Researcher: The target is the antitoxin Xre/MbcA/ParS-like toxin-binding domain-containing protein from Tolumonas.

Target sequence: MKSLELRNYNKALQAATEFFEGDMETAELWMKEPASSLGGKCPVEMLSTEEGLHTVLEVISRMEDGSFQ

Starting nanobody, numbered sequentially along the chain: QVQLVESGGGLVQAGGSLRLSCAASGSVLSLIEVGWYRQAPGKQRELVAAIARKGRTYYADSVKGRFTISRGNAKNTVYLQMNSLSVEDTAVYYCAAAGVFGYGPGPLVSPYTYWGQGTQVTVSS

The two are predicted to dock like this:
Amino acid sequence: MKSLELRNYNKALQAATEFFEGDMETAELWMKEPASSLGGKCPVEMLSTEEGLHTVLEVISRMEDGSFQ
Amino acid sequence: QVQLVESGGGLVQAGGSLRLSCAASGSVLSLIEVGWYRQAPGKQRELVAAIARKGRTYYADSVKGRFTISRGNAKNTVYLQMNSLSVEDTAVYYCAAAGVFGYGPGPLVSPYTYWGQGTQVTVSS
């Protein structure tokens, strides 16, 4: 795993784990499961770029805010 | 796996109030958003209220000011307080919930994948 990908993985895992109230196991499952969106990628696939990390963090923010926002 | 069970429906006179409850069980940490839908006979199901994990709420225009959605603390329960009821509120009310696996990097689609069996609310004049 490249240094950038590892750094991005750790950032995304930390944010997801905080969302899941400390449940790292569920956070890791979420990061590896395909999204239900059209042709969606799983979060871990996004982490090779900074744009992909930003997208994953935005998804976590949307999970907090609700689909009606 | 999440199960949703509604309660609190029944017969009420116009102008009256009811409080619906939605109890969630199973993998409840995977829930993000809970909504109340209703469906009157011959009509399409409509979202009347929703509450996000962080506490933001949504209300349909037809119920604003009369209905209040709220979340119970540690009991994984969501309530819909319905005041000033009229005959137009008569419907089967469904609790629905979004799980985390409906959210991903792509465009958002409606994430409601868990549904209760529904509870009847009947408003008489």
């Amino acid at each position: 795993m490249k240094s950038l990908e590892l750094r991005n993985y750790n950032k995304a895992l930390q944010a997801a784990t905080e969302f899941f109230e400390g449940d790292m196991e569920t956070a890791e499952l979420w990061m590896k499961e395909p999204a239900s969106s059209l042709g969606g990628k799983c979060p871990v696939e996004m982490l090779s770029t900074e744009e992909g990390l930003h997208t994953v963090l935005e998804v976590i923010s949307r999970m907090e805010d609700g689909s009606f926002q | 796996q999440v199960q949703l069970v509604e309660s609190g429906g029944g017969l009420v006179q116009a102008g009256g109030s009811l409080r619906l409850s939605c109890a969630a069980s199973g993998s409840v940490l995977s829930l993000i958003e809970v909504g109340w839908y209703r469906q009157a006979p011959g009509k399409q199901r409509e979202l009347v209220a929703a509450i996000a994990r962080k506490g933001r709420t949504y209300y349909a225009d037809s119920v604003k000011g009369r209905f209040t959605i709220s979340r119970g603390n540690a009991k994984n329960t969501v309530y819909l307080q319905m005041n000033s009821l009229s005959v137009e509120d008569t419907a089967v009310y469904y609790c629905a919930a979004a799980g985390v696996f409906g959210y991903g990097p792509g465009p958002l689609v409606s994430p409601y994948t868990y549904w209760g069996q529904g509870t009847q609310v009947t408003v008489s004049s």

All structures and binding outcomes here are computed rather than measured.

The first design changes binder arginine 53 to leucine in CDR2. The arginine lies against target Phe19, hydrogen-bonds to its backbone and forms a salt bridge with target Glu21. How would this change predicted engagement?

Modeller: It strengthens predicted engagement, and this design becomes the running best. Leu53 gives up both polar links but still touches target Phe19, a nonpolar ring that probably suits leucine. Elsewhere, binder Leu29, Tyr103 and Pro105 gain contacts with target Phe20, Ser37 and Thr55 respectively.

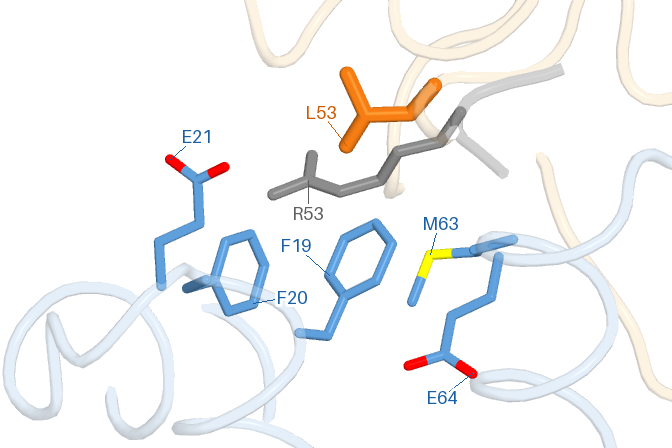
Arginine 53 to leucine near target Phe19, Phe20 and Glu21, with the old side chain gray, the new one orange and target residues blue. The close-ups each come from a single predicted structure, whose polar contacts are dashed; some don't hold up in repeat predictions, and the text doesn't count them.

Researcher: Consider leucine 29 to valine in CDR1 with tyrosine 103 to serine in CDR3. The leucine touches target Phe20 and Thr26; the tyrosine meets target Arg62 and Met63 and makes a backbone hydrogen bond to Ser37. Does the pair raise, lower or preserve predicted binding?

Modeller: It lowers predicted binding sharply, so neither replacement is kept. The binder can no longer be placed reliably. Shrinking both side chains may remove too much packing surface, though their effects cannot be separated.

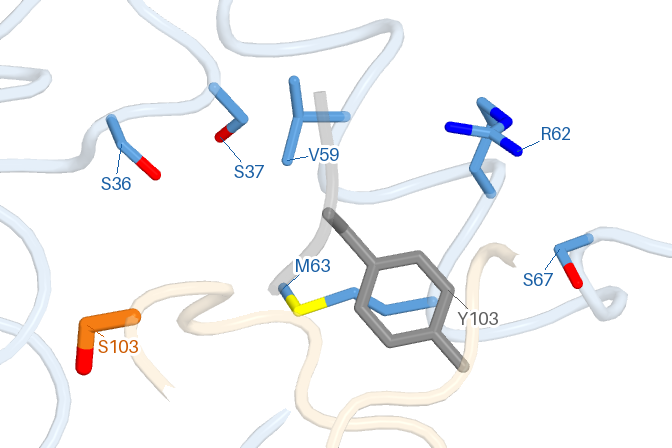
Tyrosine 103 to serine, overlaid on the earlier pose near target Ser37, Arg62 and Met63.

Researcher: Binder Glu33 in CDR1 lies along target Gly66, Ser67 and Phe68, hydrogen-bonding to the serine's backbone and side chain. Is glutamate 33 to threonine predicted to be deleterious?

Modeller: Yes, severely, and Glu33 stays. No dependable complex emerges. Threonine is shorter and uncharged, so it probably cannot reproduce the carboxylate's hydrogen bonds to this target loop.

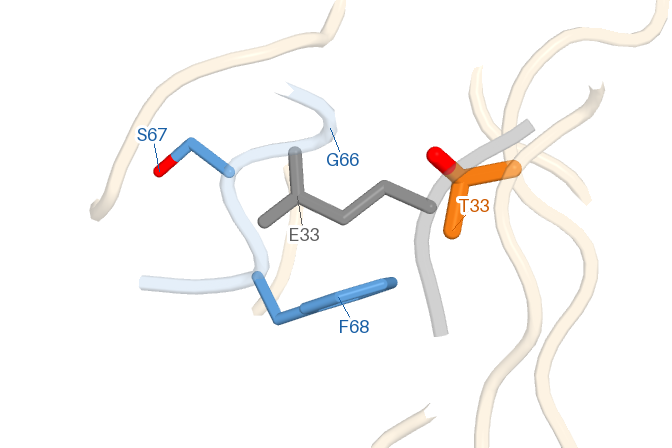
Glutamate 33 to threonine beside target Gly66, Ser67 and Phe68.

Researcher: In CDR3, the backbone of Gly104 hydrogen-bonds to target Arg62, and Pro111 rests against target Ser67. Categorise the prediction for glycine 104 to alanine with proline 111 to threonine: affinity-enhancing, affinity-reducing or affinity-neutral.

Modeller: Affinity-reducing, as modelled, so the running best stands. Thr111 still meets target Ser67, but Ala104 loses the hydrogen bond and only grazes target Ser36 and Ser37. Binder Tyr103 and Gly106 also lose backbone bonds, suggesting that one or both replacements distort the loop.

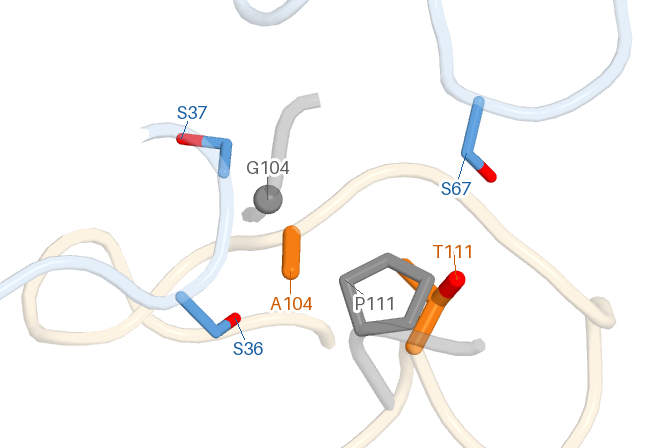
Glycine 104 to alanine and proline 111 to threonine, with target Ser36, Ser37 and Ser67.

Researcher: Ile32 in CDR1 sits against target Phe19 and Met63. What happens to predicted affinity with isoleucine 32 to tyrosine?

Modeller: Predicted affinity falls, and Ile32 is retained. The binder shifts, with Tyr32 hydrogen-bonding to target Glu33 instead, and binder Leu29 and Val100 leave target Phe20. The larger ring probably does not fit the hydrophobic space that isoleucine occupies.

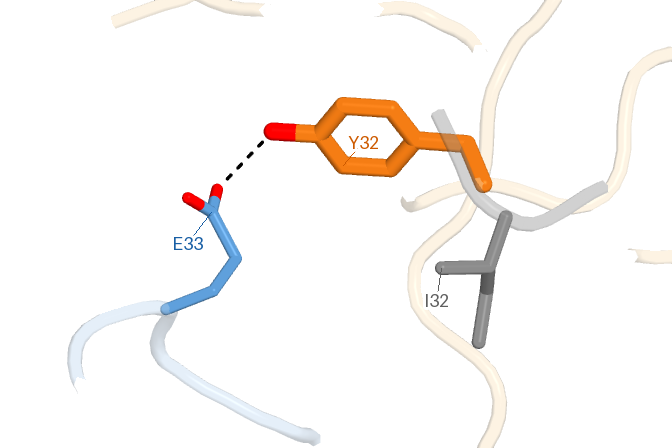
Isoleucine 32 to tyrosine, with target Glu33.

Researcher: Ala52 in CDR2 touches target Phe68. Comment on whether alanine 52 to serine favours or disfavours predicted binding.

Modeller: It does neither appreciably in the prediction, so the running best keeps alanine. Ser52 brushes target Met63, Glu64 and Phe68, while contacts elsewhere are both gained and lost. Serine is presumably small enough to fit, but its hydroxyl brings no evident benefit.

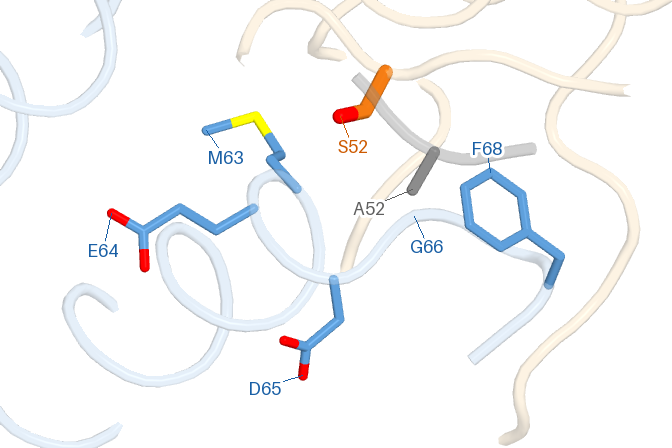
Alanine 52 to serine near target Met63, Glu64 and Phe68.

Researcher: How would glycine 104 to tyrosine change predicted engagement, given the glycine's backbone bond to target Arg62?

Modeller: It weakens predicted engagement and is dropped. Tyr104 loses that bond and only skims target Ser36 and Ser37, while binder Val100, Tyr103 and Pro105 each lose some packing. Glycine permits backbone angles that are difficult for other residues, and this loop may need them.

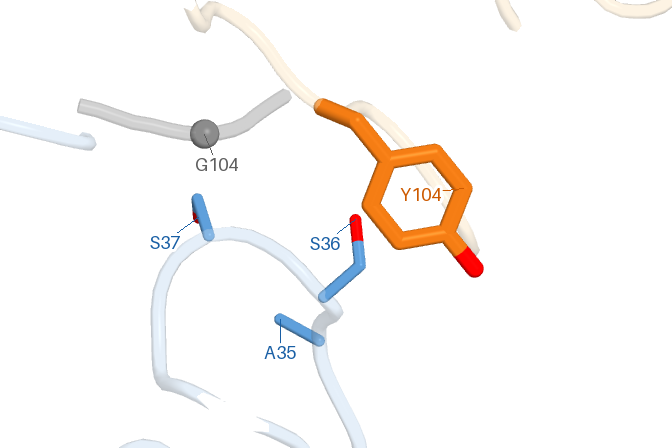
Glycine 104 to tyrosine, with target Ala35, Ser36 and Ser37.

Researcher: Consider isoleucine 32 to threonine, at the CDR1 contact with target Phe19 and Met63. Does it raise, lower or preserve modelled binding?

Modeller: It lowers modelled binding, so isoleucine remains. Thr32 finds no consistent partner, and the binder moves. With both a larger and a smaller polar residue faring worse, this position seems to need a nonpolar side chain of about isoleucine's size.

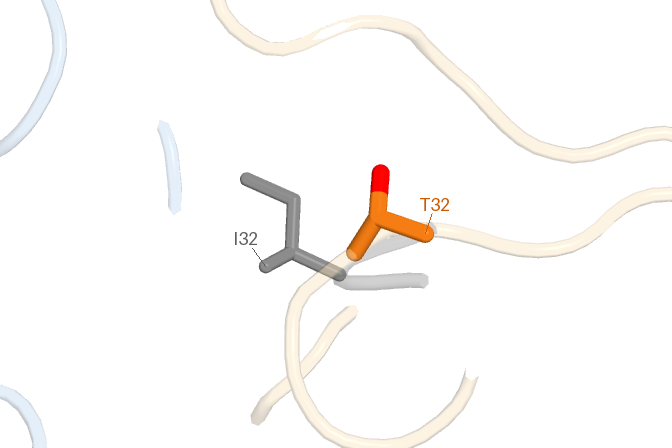
Isoleucine 32 to threonine, with no target residue close enough to draw.

Researcher: Ala50 in CDR2 contacts target Phe68. Is alanine 50 to phenylalanine expected to be deleterious to binding?

Modeller: Yes, the expected loss is large, and Ala50 stays. The prediction settles on no reliable arrangement. Aromatic rings can stack, but binder Glu33, Arg56 and Tyr58 already border target Phe68, so there is probably no room for another ring.

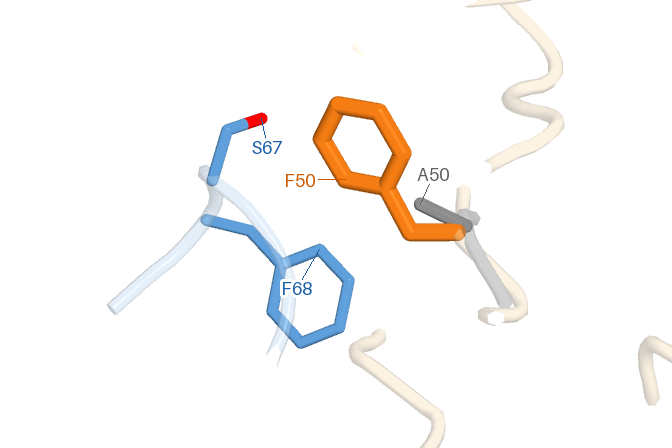
Alanine 50 to phenylalanine, overlaid on the earlier pose beside target Ser67 and Phe68.

Researcher: Tyr58 in CDR2 also leans on target Phe68. Categorise tyrosine 58 to phenylalanine by its predicted effect on affinity.

Modeller: Roughly affinity-neutral in the prediction, leaving the running best unchanged. Phe58 keeps the same contact, which suggests that the ring does the work and the hydroxyl is dispensable.

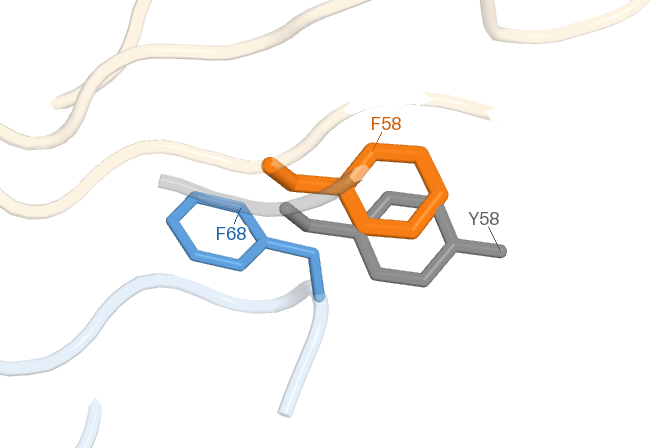
Tyrosine 58 to phenylalanine beside target Phe68.

Researcher: In CDR3, Gly102 lightly touches target Ser37, and Tyr112 just reaches target Ser67. What happens to computed affinity with glycine 102 to phenylalanine and tyrosine 112 to proline?

Modeller: Computed affinity falls, and neither is carried forward. The binder repositions so that both new residues and its Tyr37 meet target Phe68, while binder Ala52, Arg56 and Tyr58 lose it. The new packing seems a poor substitute for the CDR2 contacts, though either replacement could be responsible.

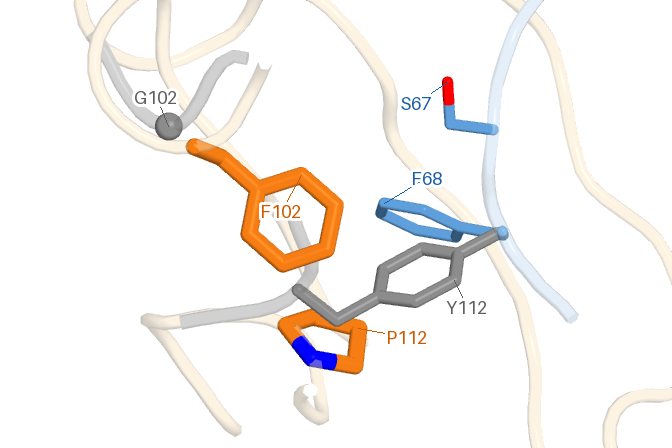
Glycine 102 to phenylalanine and tyrosine 112 to proline, with target Ser67 and Phe68.

Researcher: Take glycine 102 to serine with tyrosine 103 to phenylalanine. The glycine grazes target Ser37; the tyrosine bonds to that serine through its backbone and touches target Arg62 and Met63. Comment on whether the pair favours or disfavours predicted binding.

Modeller: It favours predicted binding, and both join Leu53 in the running best. Phe103 keeps the tyrosine's contacts and adds target Ser67, whereas Ser102 has no stable target contact. A less polar ring may sit better here, but neither replacement can be credited alone.

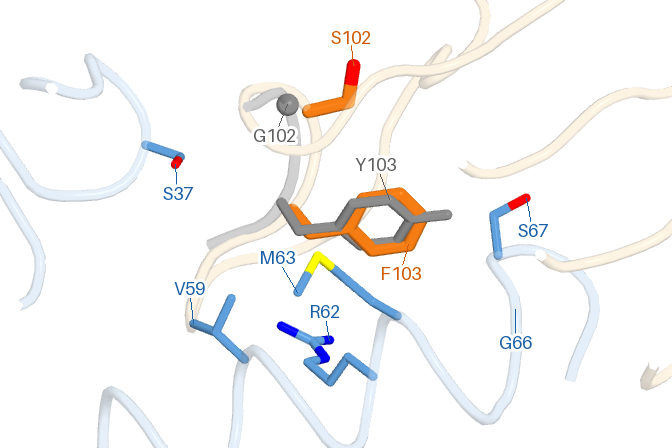
Glycine 102 to serine and tyrosine 103 to phenylalanine, with target Ser37, Arg62, Met63 and Ser67.

Researcher: Pro111 in CDR3 rests on target Ser67. How would proline 111 to glutamine change predicted engagement?

Modeller: It greatly weakens predicted engagement, so proline stays. Gln111 makes only glancing contact with target Arg62 and Ser67. That alone hardly explains so large a loss; proline's rigid ring may also hold CDR3 in shape.

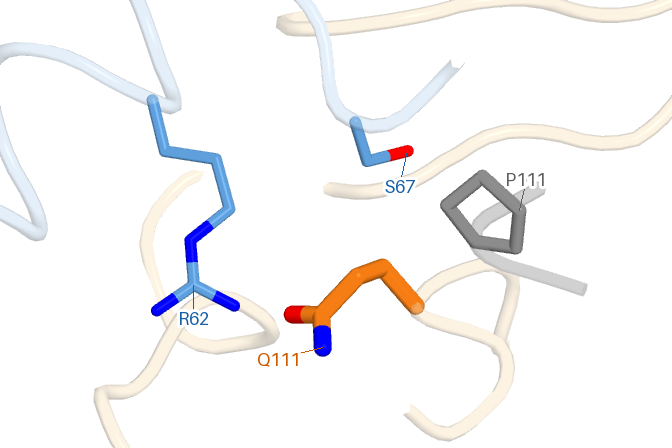
Proline 111 to glutamine near target Arg62 and Ser67.

Researcher: Consider glycine 104 to threonine, where the binder backbone bonds to target Arg62. Does it raise, lower or preserve expected binding?

Modeller: It lowers expected binding and is set aside. Thr104 loses the bond and scarcely reaches target Ser36 and Ser67, and binder Arg56 loses a salt bridge with target Asp65. Designs with alanine, tyrosine and threonine here all lack that backbone bond, pointing to a need for glycine.

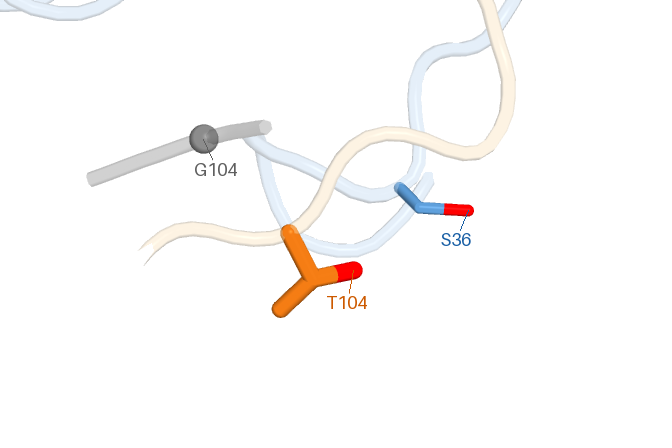
Glycine 104 to threonine beside target Ser36.

Researcher: Phe101 in CDR3 touches target Glu33 and makes a backbone hydrogen bond to target Ser37. Is phenylalanine 101 to glycine predicted to be deleterious?

Modeller: No, it is predicted to be highly advantageous, and it enters the running best. Gly101 gives up target Glu33 but keeps the backbone bond, and binder Leu29 gains contact with the target's own Leu29. These changes do not fully explain the gain. Perhaps removing a bulky ring beside a charged residue lets the loops settle more comfortably.

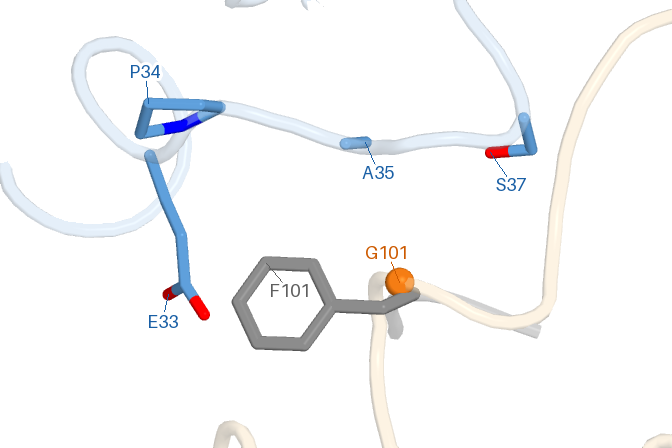
Phenylalanine 101 to glycine, with target Glu33, Pro34, Ala35 and Ser37.

Researcher: Binder Leu29 now meets target Phe20, Thr26, Leu29 and Trp30, while Ala98 in CDR3 has no regular target partner. Categorise leucine 29 to serine with alanine 98 to leucine by predicted affinity.

Modeller: Strongly affinity-reducing in the prediction, so both are discarded. The binder's placement becomes uncertain. Serine would cover that largely hydrophobic patch poorly, but Leu98 might also crowd the base of CDR3, and the two effects cannot be told apart.

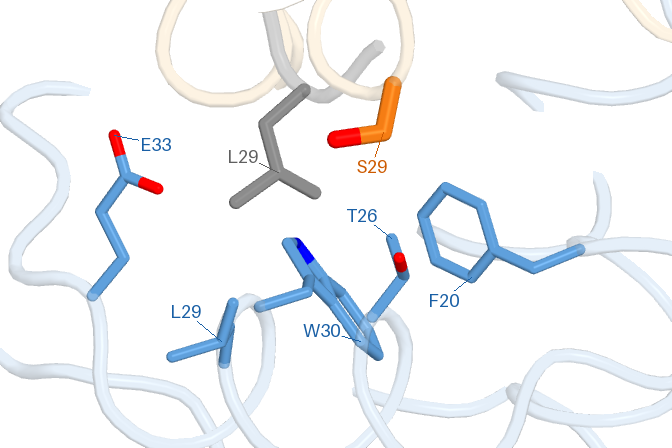
Leucine 29 to serine, overlaid on the earlier pose near target Phe20, Thr26, Leu29 and Trp30.

Researcher: Pro105 in CDR3 touches target Thr55, and its backbone hydrogen-bonds to target Arg62. What happens to modelled affinity with proline 105 to leucine?

Modeller: Modelled affinity falls, and Pro105 is kept. Leu105 retains both interactions and even adds target Glu58, so the contacts do not explain the loss. Proline's restraint on the backbone may matter more than extra surface.

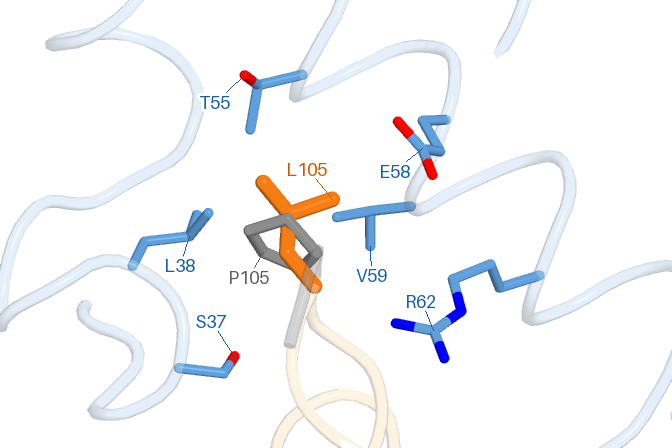
Proline 105 to leucine, with target Thr55, Glu58 and Arg62.

Researcher: Which design is best overall?

Modeller: The one combining arginine 53 to leucine, phenylalanine 101 to glycine, glycine 102 to serine and tyrosine 103 to phenylalanine. Its predicted binding is far better than the starting design's, and its interface is modelled with confidence.

Final sequence: QVQLVESGGGLVQAGGSLRLSCAASGSVLSLIEVGWYRQAPGKQRELVAAIALKGRTYYADSVKGRFTISRGNAKNTVYLQMNSLSVEDTAVYYCAAAGVGSFGPGPLVSPYTYWGQGTQVTVSS

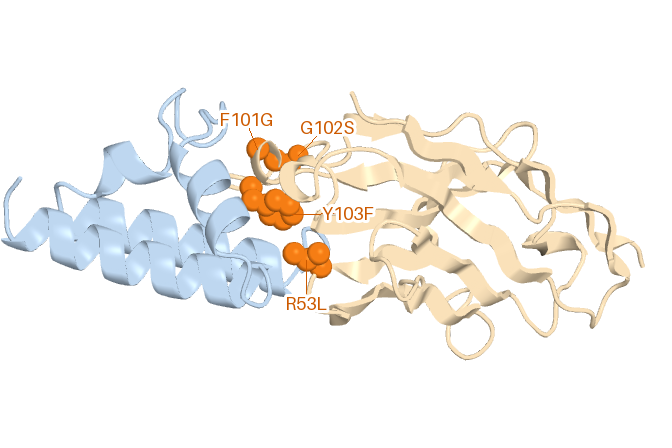
The whole final complex, with the target pale blue, the binder pale orange and side chains that differ from the start as orange spheres.

Researcher: What does this target want from a binder?

Modeller: The predictions favour medium-sized nonpolar side chains against the target's helical patch of Phe19, Phe20, Trp30 and Met63. Binder Leu29, Ile32, Leu53 and Val100 supply them, although Leu29 is only replaced in paired designs and Val100 is never varied.

At the target loop around Ser67 and Phe68, they favour binder Glu33 for hydrogen bonds, small residues at 50 and 52, an aromatic ring at 58 and proline at 111.

Along CDR3, backbone shape appears central. Binder Gly101 and Phe103 bond through their backbones to target Ser37, as binder Gly104, Pro105 and Gly106 do to target Arg62. The predictions favour glycine at 101 and 104, an aromatic ring at 103 and proline at 105.

They argue against bulk at binder positions 50 and 101, polar residues at 32, a side chain at 104, shortening binder Glu33 and replacing either CDR3 proline.